The target is the polymerase nucleotidyl transferase domain-containing protein from Patescibacteria group.

Target sequence: MDLQTIKQQALPVLKKHRVSRAAVFGSAVQGEMTAESDVDFLVELPNDVHGFDYIALKLDLEDELKKSLGRDVDVVEYKLIKPSLKSYILPTQMPIY

Starting binder, an 86-residue minibinder and the first baseline: GESRQERKQRYFIENPEEVAKHNGVKNAYEMAKILAEGLGLSEEELEELRKKKGKSESENEEFYEVLLRMAAEKFGLEEELKKALQ

Computed backbone of the complex, before any changes:
């Protein structure tokens, strides 16, 4: 599965869940993706979602992305990127929007 | 399988720092309040529990860990919590 297909299939799910900014990162962008690799997403979630509502949103988003892409996904918020990894992750991301 | 509520409870126990960071929590007492809401505790029950465990406000980080262990015990997720804290 290539990056353009990932983008096309992920876009409607991300928009449905009010994601305001999204990108792919990790092995899918670095050409290291295998048939069994997870797809890693960076997202910006609504700022009014807290506690167990945050968990519900994240799990629903991951479930719907997995269903759309046919493989496991990992959803990471931009604000949760470990500071020591920002200089590596952010320049290598592929924006979806 | 696992119900929707059980799945959320498991995710919370397995990822407590992620949930805290997402909320922008600046201190352990705010984290304890979020956890207490997930446990169904009122603010009065939370304060009584703090007194019972002998924690001062300056030790709220330790109290947050006490609440995590209580939540894990209530949900039957003690092993999952141990793995998450490694």
């Amino acid at each position: 599965m290539d990056l353009q297909t990932i983008k096309q299939q992920a876009l409607p799910v991300l928009k449905k869940h009010r994601v305001s900014r999204a990108a792919v990162f990790g092995s899918a962008v670095q050409g290291e993706m295998t048939a069994e690799s997870d797809v890693d997403f960076l997202v910006e979630l609504p700022n009014d979602v807290h506690g167990f509502d945050y968990i519900a949103l994240k799990l629903d988003l991951e479930d719907e992305l997995k269903k759309s892409l046919g493989r496991d996904v990992d959803v990471v918020e931009y604000k949760l990127i470990k500071p020591s990894l920002k200089s590596y992750i952010l320049p290598t991301q592929m924006p979806i929007y | 399988g696992e119900s929707r509520q059980e799945r959320k409870q498991r995710y919370f126990i397995e990822n407590p720092e992620e949930v805290a960071k997402h909320n922008g929590v600046k201190n352990a007492y705010e984290m304890a309040k979020i956890l207490a809401e997930g446990l169904g505790l009122s603010e009065e029950e939370l304060e009584e529990l703090r007194k019972k465990k002998g924690k001062s406000e300056s030790e709220n980080e330790e109290f947050y860990e006490v609440l995590l262990r209580m939540a894990a015990e209530k949900f039957g997720l003690e092993e999952e919590l141990k793995k998450a804290l490694q």

All structures and binding outcomes described here are computed predictions; none has been measured.

What happens when Val19, on the binder's second helix, becomes phenylalanine in the V19F mutant? It is predicted to bind much worse, so the baseline stays. Val19 packs against the target's Tyr54 and Ile55. With Phe19 the model no longer settles on a confident placement, so no new contacts can be read. Phenylalanine is much larger than valine, and crowding is a likely reason.

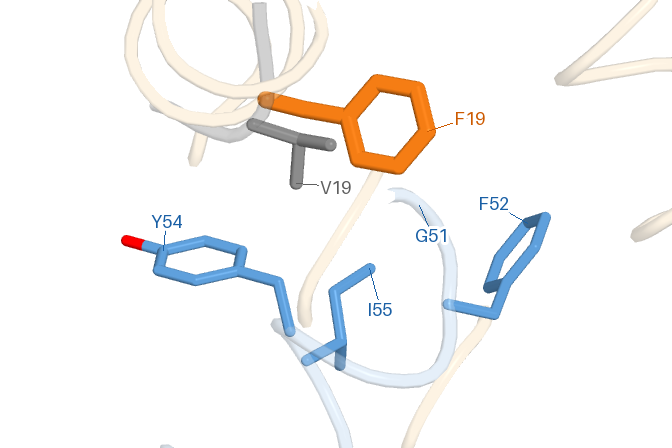
Close-up of V19F, with the old side chain in gray, the new one in orange and the target's Gly51, Phe52, Tyr54 and Ile55 in blue. Throughout, dashed lines are the polar contacts of just the one model drawn; some don't hold up in repeat predictions, and the text doesn't count them.

Can the binder take three swaps at once: Y11K on helix 1, with E18K and N23S on helix 2? This mutant underperforms badly in silico, and the baseline is unchanged. Tyr11 packs on the target's Ile55, Lys58 and Leu59 and hydrogen-bonds to Lys58. Glu18 forms a salt bridge with that same lysine, and Asn23 hydrogen-bonds to the backbone of Gly51. None of these contacts can be placed reliably in the mutant. Two new lysines facing the target's Lys58 probably repel it, though the three effects can't be separated.

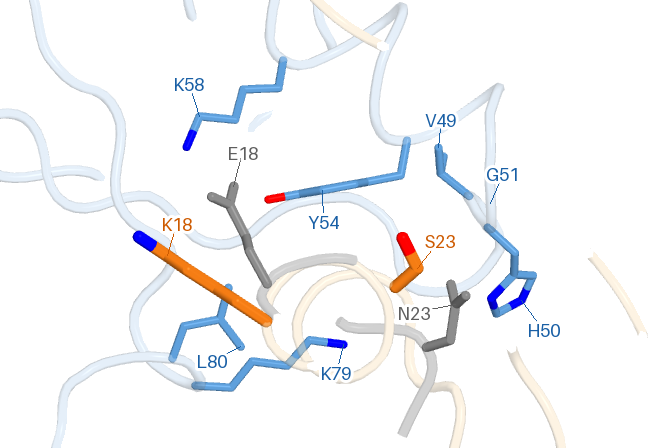
Close-up of E18K and N23S, laid onto the earlier design's pose, with the target's Val49, His50, Gly51, Tyr54, Lys58, Lys79 and Leu80.

Does Phe12, on helix 1, need to be so large, or will valine do, as in F12V? The modelled interaction gets far weaker, and Phe12 stays. In the baseline its ring packs on the target's Phe52 and Ile55; with Val12 the binding pose is no longer predicted with confidence. Valine offers less surface and no aromatic ring, which may leave this greasy contact underfilled.

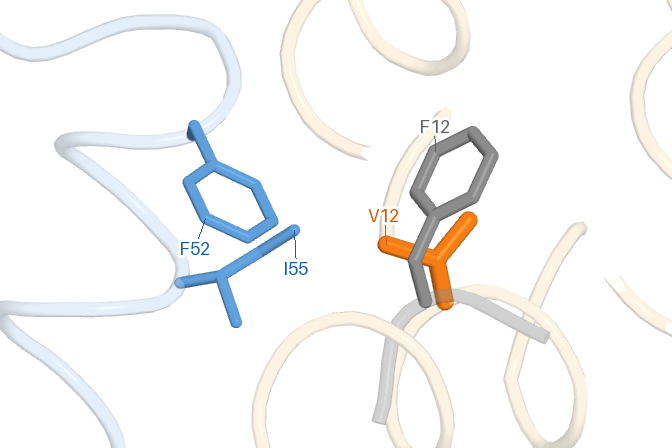
Close-up of F12V beside the target's Phe52 and Ile55.

What if Glu18 alone changes, its negative charge replaced by a positive one in E18R? The swap is predicted to diminish binding severely, so glutamate is kept. Glu18 hydrogen-bonds to the target's Tyr54, packs on Tyr54 and Leu80, and pairs with Lys58. No trustworthy pose replaces that arrangement. Arginine would set like charge against Lys58, which is a plausible cause.

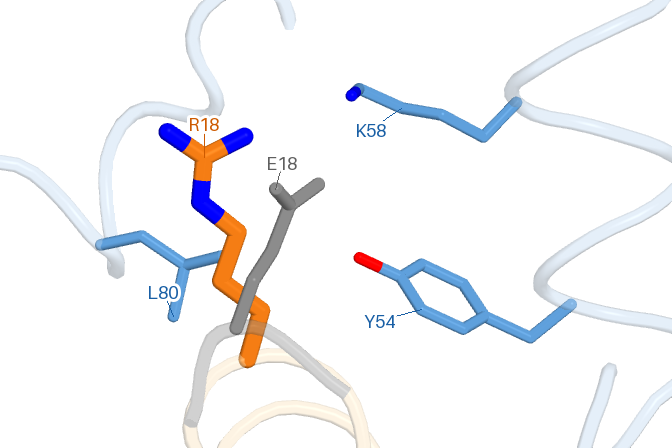
Close-up of E18R with the target's Tyr54, Lys58 and Leu80.

What does the same kind of charge reversal do on helix 1, where K8E turns a lysine into a glutamate? This mutant is predicted to bind better, and it becomes the new baseline. Residue 8 still packs on the target's Phe52, Ile55 and Ala56. The differences appear around it: the binder's Arg4 gains a hydrogen bond to the backbone of Ala56, and Leu35 now packs on Phe52. These added contacts may account for the gain.

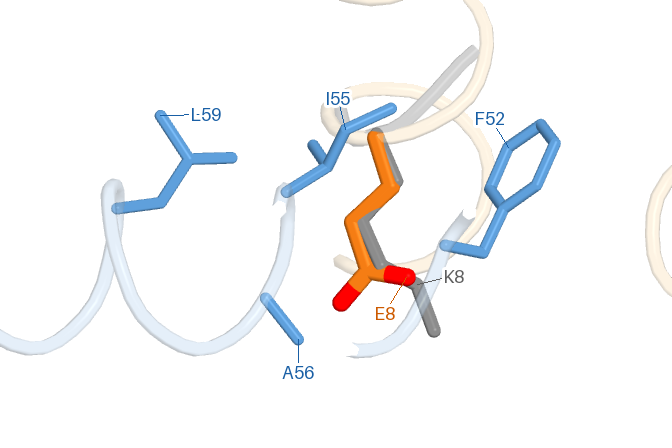
Close-up of K8E with the target's Phe52, Ile55, Ala56 and Leu59.

Can Tyr11 be replaced on its own by a long, charged side chain, as in Y11R? The mutant is predicted to bind far worse, and the baseline holds. The tyrosine's packing on the target's Ile55, Lys58 and Leu59, and its hydrogen bond to Lys58, have no confident counterpart. Arginine lacks the aromatic ring and brings a positive charge close to a lysine; either could hurt.

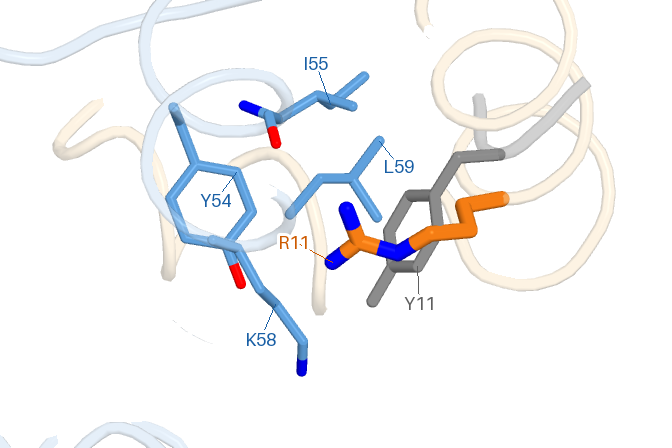
Close-up of Y11R, laid onto the earlier design's pose, with the target's Tyr54, Ile55, Lys58 and Leu59.

Gln9, on helix 1, only grazes the target's Phe52, so would a tyrosine make more of the spot in Q9Y? The modelled interaction stays about as strong, and the baseline is not replaced. Tyr9 does pack on Phe52, while Arg4, Val19 and Asn23 pick up packing on Ala56, Tyr54 and His50. But Glu8 loses its packing on Ala56, and Phe12 loses its packing on both Phe52 and Ile55. The gains and losses may roughly cancel.

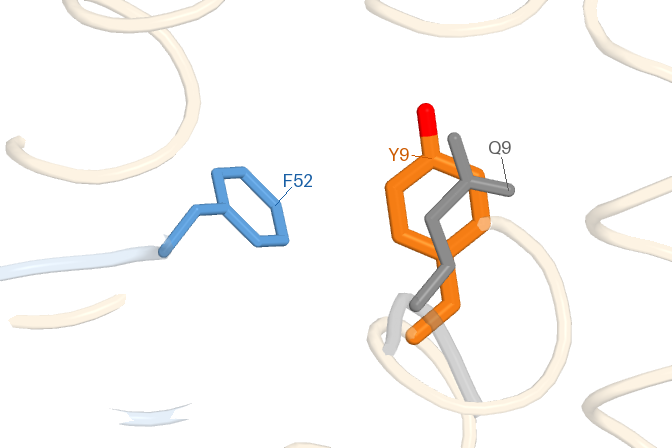
Close-up of Q9Y beside the target's Phe52.

How does the binder respond to E8F on helix 1 combined with H22L and N23T on helix 2? It underperforms by a wide margin in silico, leaving the baseline in place. His22's side chain hydrogen-bonds to the target's Glu77 and the backbone of Val49, and Asn23's to the backbone of Gly51. No dependable pose shows what succeeds them. Leucine can't form hydrogen bonds through its side chain, a probable cost, but this mutant can't say which swap matters most.

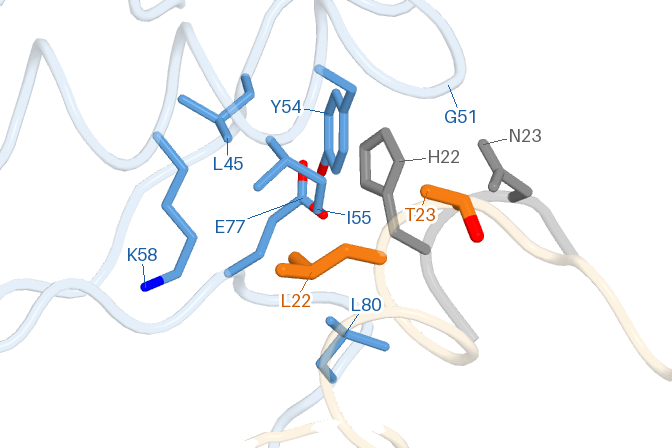
Close-up of H22L and N23T with the target's Leu45, Gly51, Tyr54, Ile55, Lys58, Glu77 and Leu80.

What if two helix 1 arginines change together, R4K keeping the charge and R7Y removing it? Binding is predicted to be much worse, and both arginines remain. Arg4 pairs with the target's Asp60 and hydrogen-bonds to the backbone of Ala56; Arg7 pairs with Asp63 and packs on Leu59. The mutant has no confident pose to compare. Tyrosine can't supply the charge that Asp63 attracts, a possible explanation, although the pair is untested separately here.

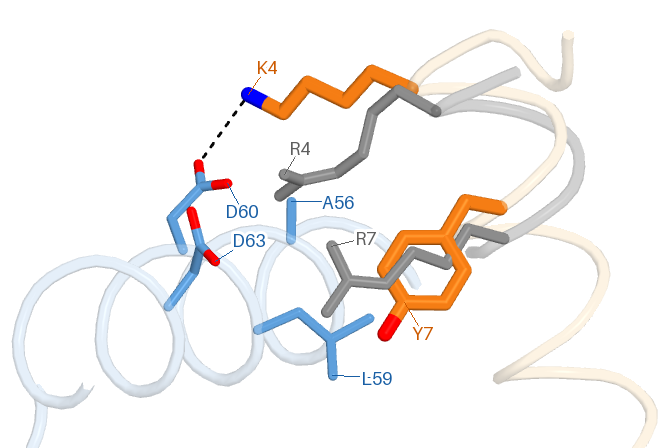
Close-up of R4K and R7Y with the target's Ala56, Leu59, Asp60 and Asp63.

Is phenylalanine at position 8 acceptable when it is the only change, as in E8F? This swap by itself is predicted to diminish binding drastically, so Glu8 stays. Glu8 packs on the target's Phe52, Ile55 and Ala56, a greasy-looking patch, yet the model finds no confident pose with Phe8. The bulky, rigid ring may simply not fit there.

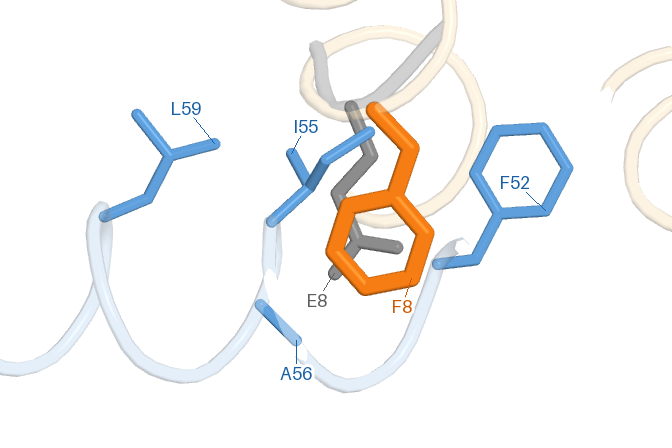
Close-up of E8F with the target's Phe52, Ile55, Ala56 and Leu59.

Could several larger or greasier side chains work as a set, with R7V and E8Y on helix 1 and E18W on helix 2? The mutant is predicted to bind far worse, and the baseline survives. Its Arg7 and Glu18 form salt bridges with the target's Asp63 and Lys58, and neither valine nor tryptophan carries a charge to replace them. That loss probably contributes, as may another aromatic ring at position 8. The pose is too uncertain to divide the blame.

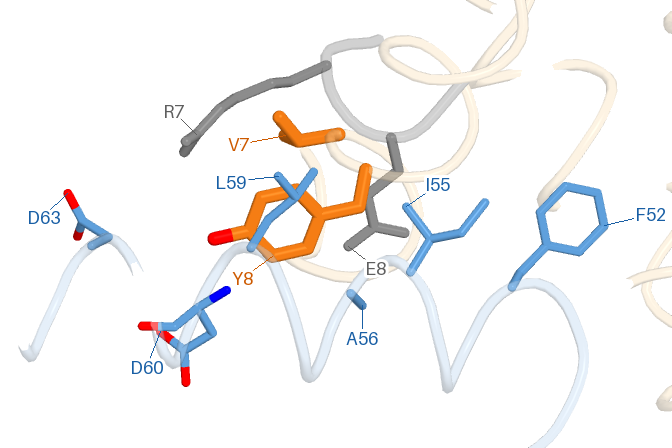
Close-up of R7V and E8Y with the target's Phe52, Ile55, Ala56, Leu59, Asp60 and Asp63.

What about greasy side chains without rings: E8M and Q9V on helix 1, plus K21L on helix 2? This mutant outperforms the baseline in silico and takes its place. Met8 keeps the packing on the target's Phe52, Ile55 and Ala56; Val9 now packs on Phe52, and Leu21 on Leu80. In exchange, Arg4 loses its hydrogen bond to Ala56's backbone and Leu35 its packing on Phe52. The added greasy contact may outweigh those losses, but the three swaps share the credit.

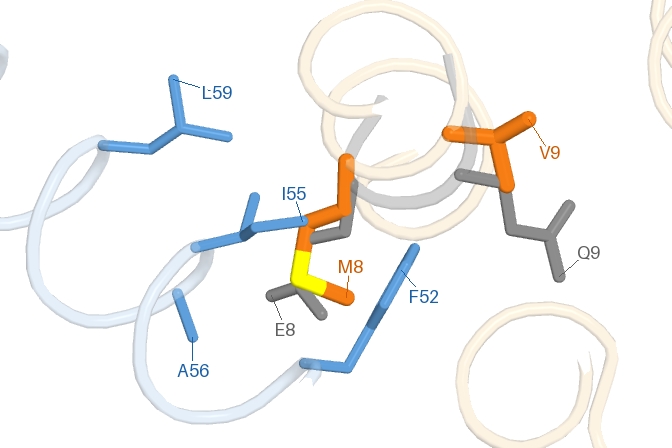
Close-up of E8M and Q9V with the target's Phe52, Ile55, Ala56 and Leu59.

From this new baseline, how do M8F on helix 1, V19L on helix 2 and G38A on helix 3 fare together? The modelled interaction becomes far weaker, and none of the three is kept. Met8 packs on the target's Phe52, Ile55 and Ala56, Val19 packs on Ile55, and Gly38 just brushes Phe52. All three replacements are larger, so crowding is a reasonable suspicion, but no reliable pose confirms it.

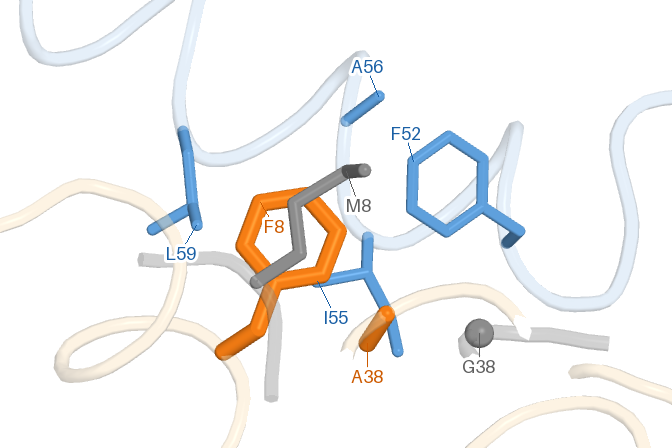
Close-up of M8F and G38A with the target's Phe52, Ile55, Ala56 and Leu59.

What do R4E and F12M do when both are made on helix 1? They are predicted to weaken binding greatly, so the baseline stands. Arg4's salt bridge with the target's Asp60 disappears, and Glu4 makes no lasting contact. Met12 still packs on Ile55 but not on Phe52, and Glu18 loses its packing on Tyr54. Like charges at Glu4 and Asp60 probably repel, while Met12 lacks the aromatic ring; the damage can't be apportioned.

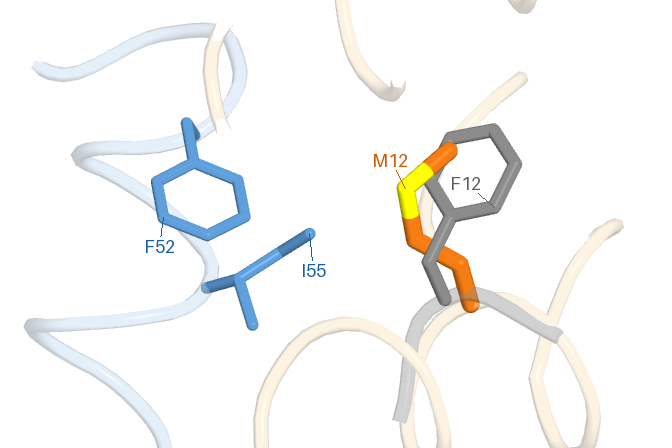
Close-up of F12M beside the target's Phe52 and Ile55.

Do aromatic rings help at two positions now held by greasy chains, with M8F on helix 1 and L21Y on helix 2? The mutant is predicted to bind much worse and is set aside. Met8's packing on Phe52, Ile55 and Ala56, and Leu21's on Leu80, give way to a pose the model can't place confidently. Phe8 may again be too bulky, and the effect of Tyr21 remains unknown.

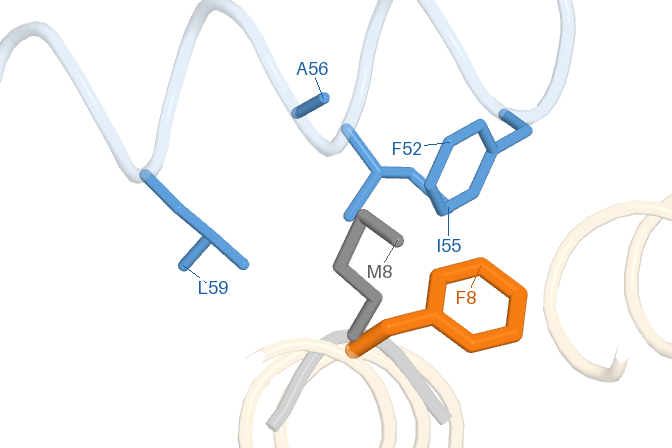
Close-up of M8F with the target's Phe52, Ile55, Ala56 and Leu59.

Does Arg4 have to be an arginine, or can histidine stand in, as in R4H? Predicted binding is essentially unchanged, and the baseline keeps its arginine. His4 merely skims the target's Asp60, where Arg4 forms a salt bridge. Sitting near the acid without repelling it may be enough here.

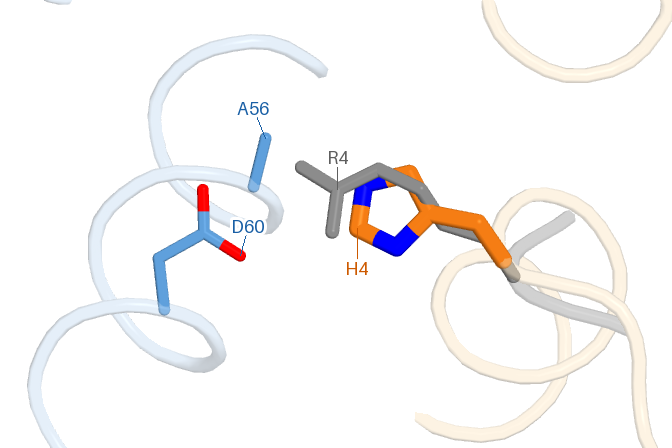
Close-up of R4H with the target's Ala56 and Asp60.

What if glutamate returns to position 8 through M8E, while E43D makes a small change on helix 4? The pair is predicted to boost binding, and this mutant becomes the baseline. Glu8 packs on the same Phe52, Ile55 and Ala56 as Met8 did. Arg4 regains its hydrogen bond to the backbone of Ala56, and Asn23 packs on Gly51, though Val9 lets go of Phe52. Residue 43 has no steady target contact before or after. The recovered hydrogen bond may help, but the swaps are not tested apart.

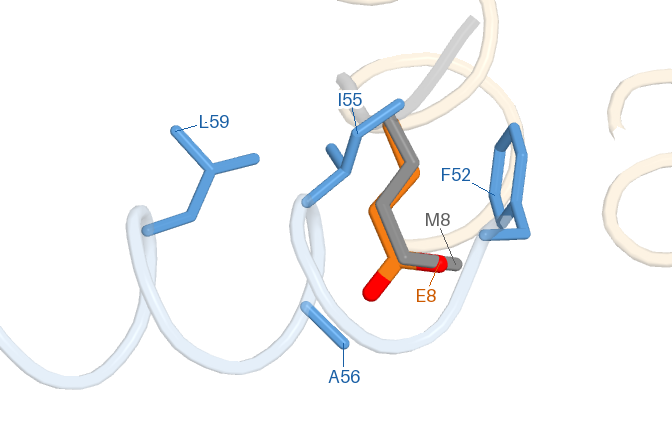
Close-up of M8E with the target's Phe52, Ile55, Ala56 and Leu59.

How much freedom does helix 3 have, if I34L and E37M are made together? The mutant is predicted to bind far worse, so both original residues stay. Ile34 packs on the target's Gly51 and Phe52, while Glu37 packs on Phe52 and hydrogen-bonds to its backbone. Neither replacement holds a steady contact, and Phe12 also loses its packing on Phe52 and Ile55. Methionine can't replace glutamate's charged, hydrogen-bonding group, a likely part of the problem, but the pair hides each swap's share.

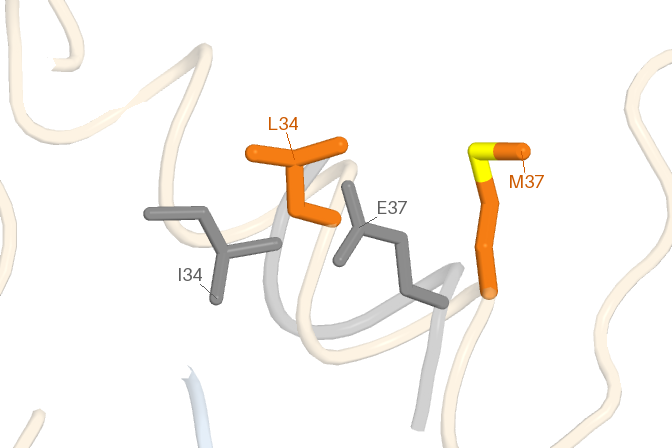
Close-up of E37M and I34L, with the old binder laid onto the new pose and no target residue near enough to be drawn.

Which design comes out on top? It is the mutant carrying M8E and E43D, which differs from the starting binder by K8E, Q9V, K21L and E43D. It is predicted to bind far better than that start, with a confident modelled interface.

Final design: GESRQEREVRYFIENPEEVALHNGVKNAYEMAKILAEGLGLSDEELEELRKKKGKSESENEEFYEVLLRMAAEKFGLEEELKKALQ

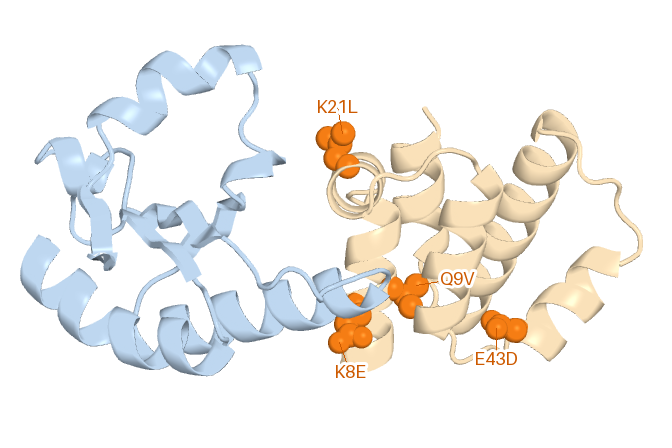
The whole final complex, with the target in pale blue, the binder in pale orange and the side chains that differ from the start as orange spheres.

So what does this target want from a binder? The predictions favor an aromatic, greasy core on helix 1: Phe12 against Phe52 and Ile55, and Tyr11 against Ile55, Lys58 and Leu59. Around it they favor matched charges, with Glu18 facing Lys58 and Arg7 facing Asp63. Positive side chains at 11 or 18 are best avoided. The case for Arg7 is less certain, since it changes only alongside other residues. Position 4 accepts arginine or histidine about equally in one baseline; glutamate there appears only in a poor combination.

Position 8 suits glutamate, and methionine works within a successful combination, but aromatic rings are best avoided. Val19 should not become phenylalanine, and leucine is doubtful. His22 and Asn23, with their polar contacts, and Ile34 and Glu37, around Gly51 and Phe52, look worth keeping, though they are tested only in groups. Positions 9 and 21 seem more adaptable: valine and leucine arrive there in a better mutant, but neither is proven alone.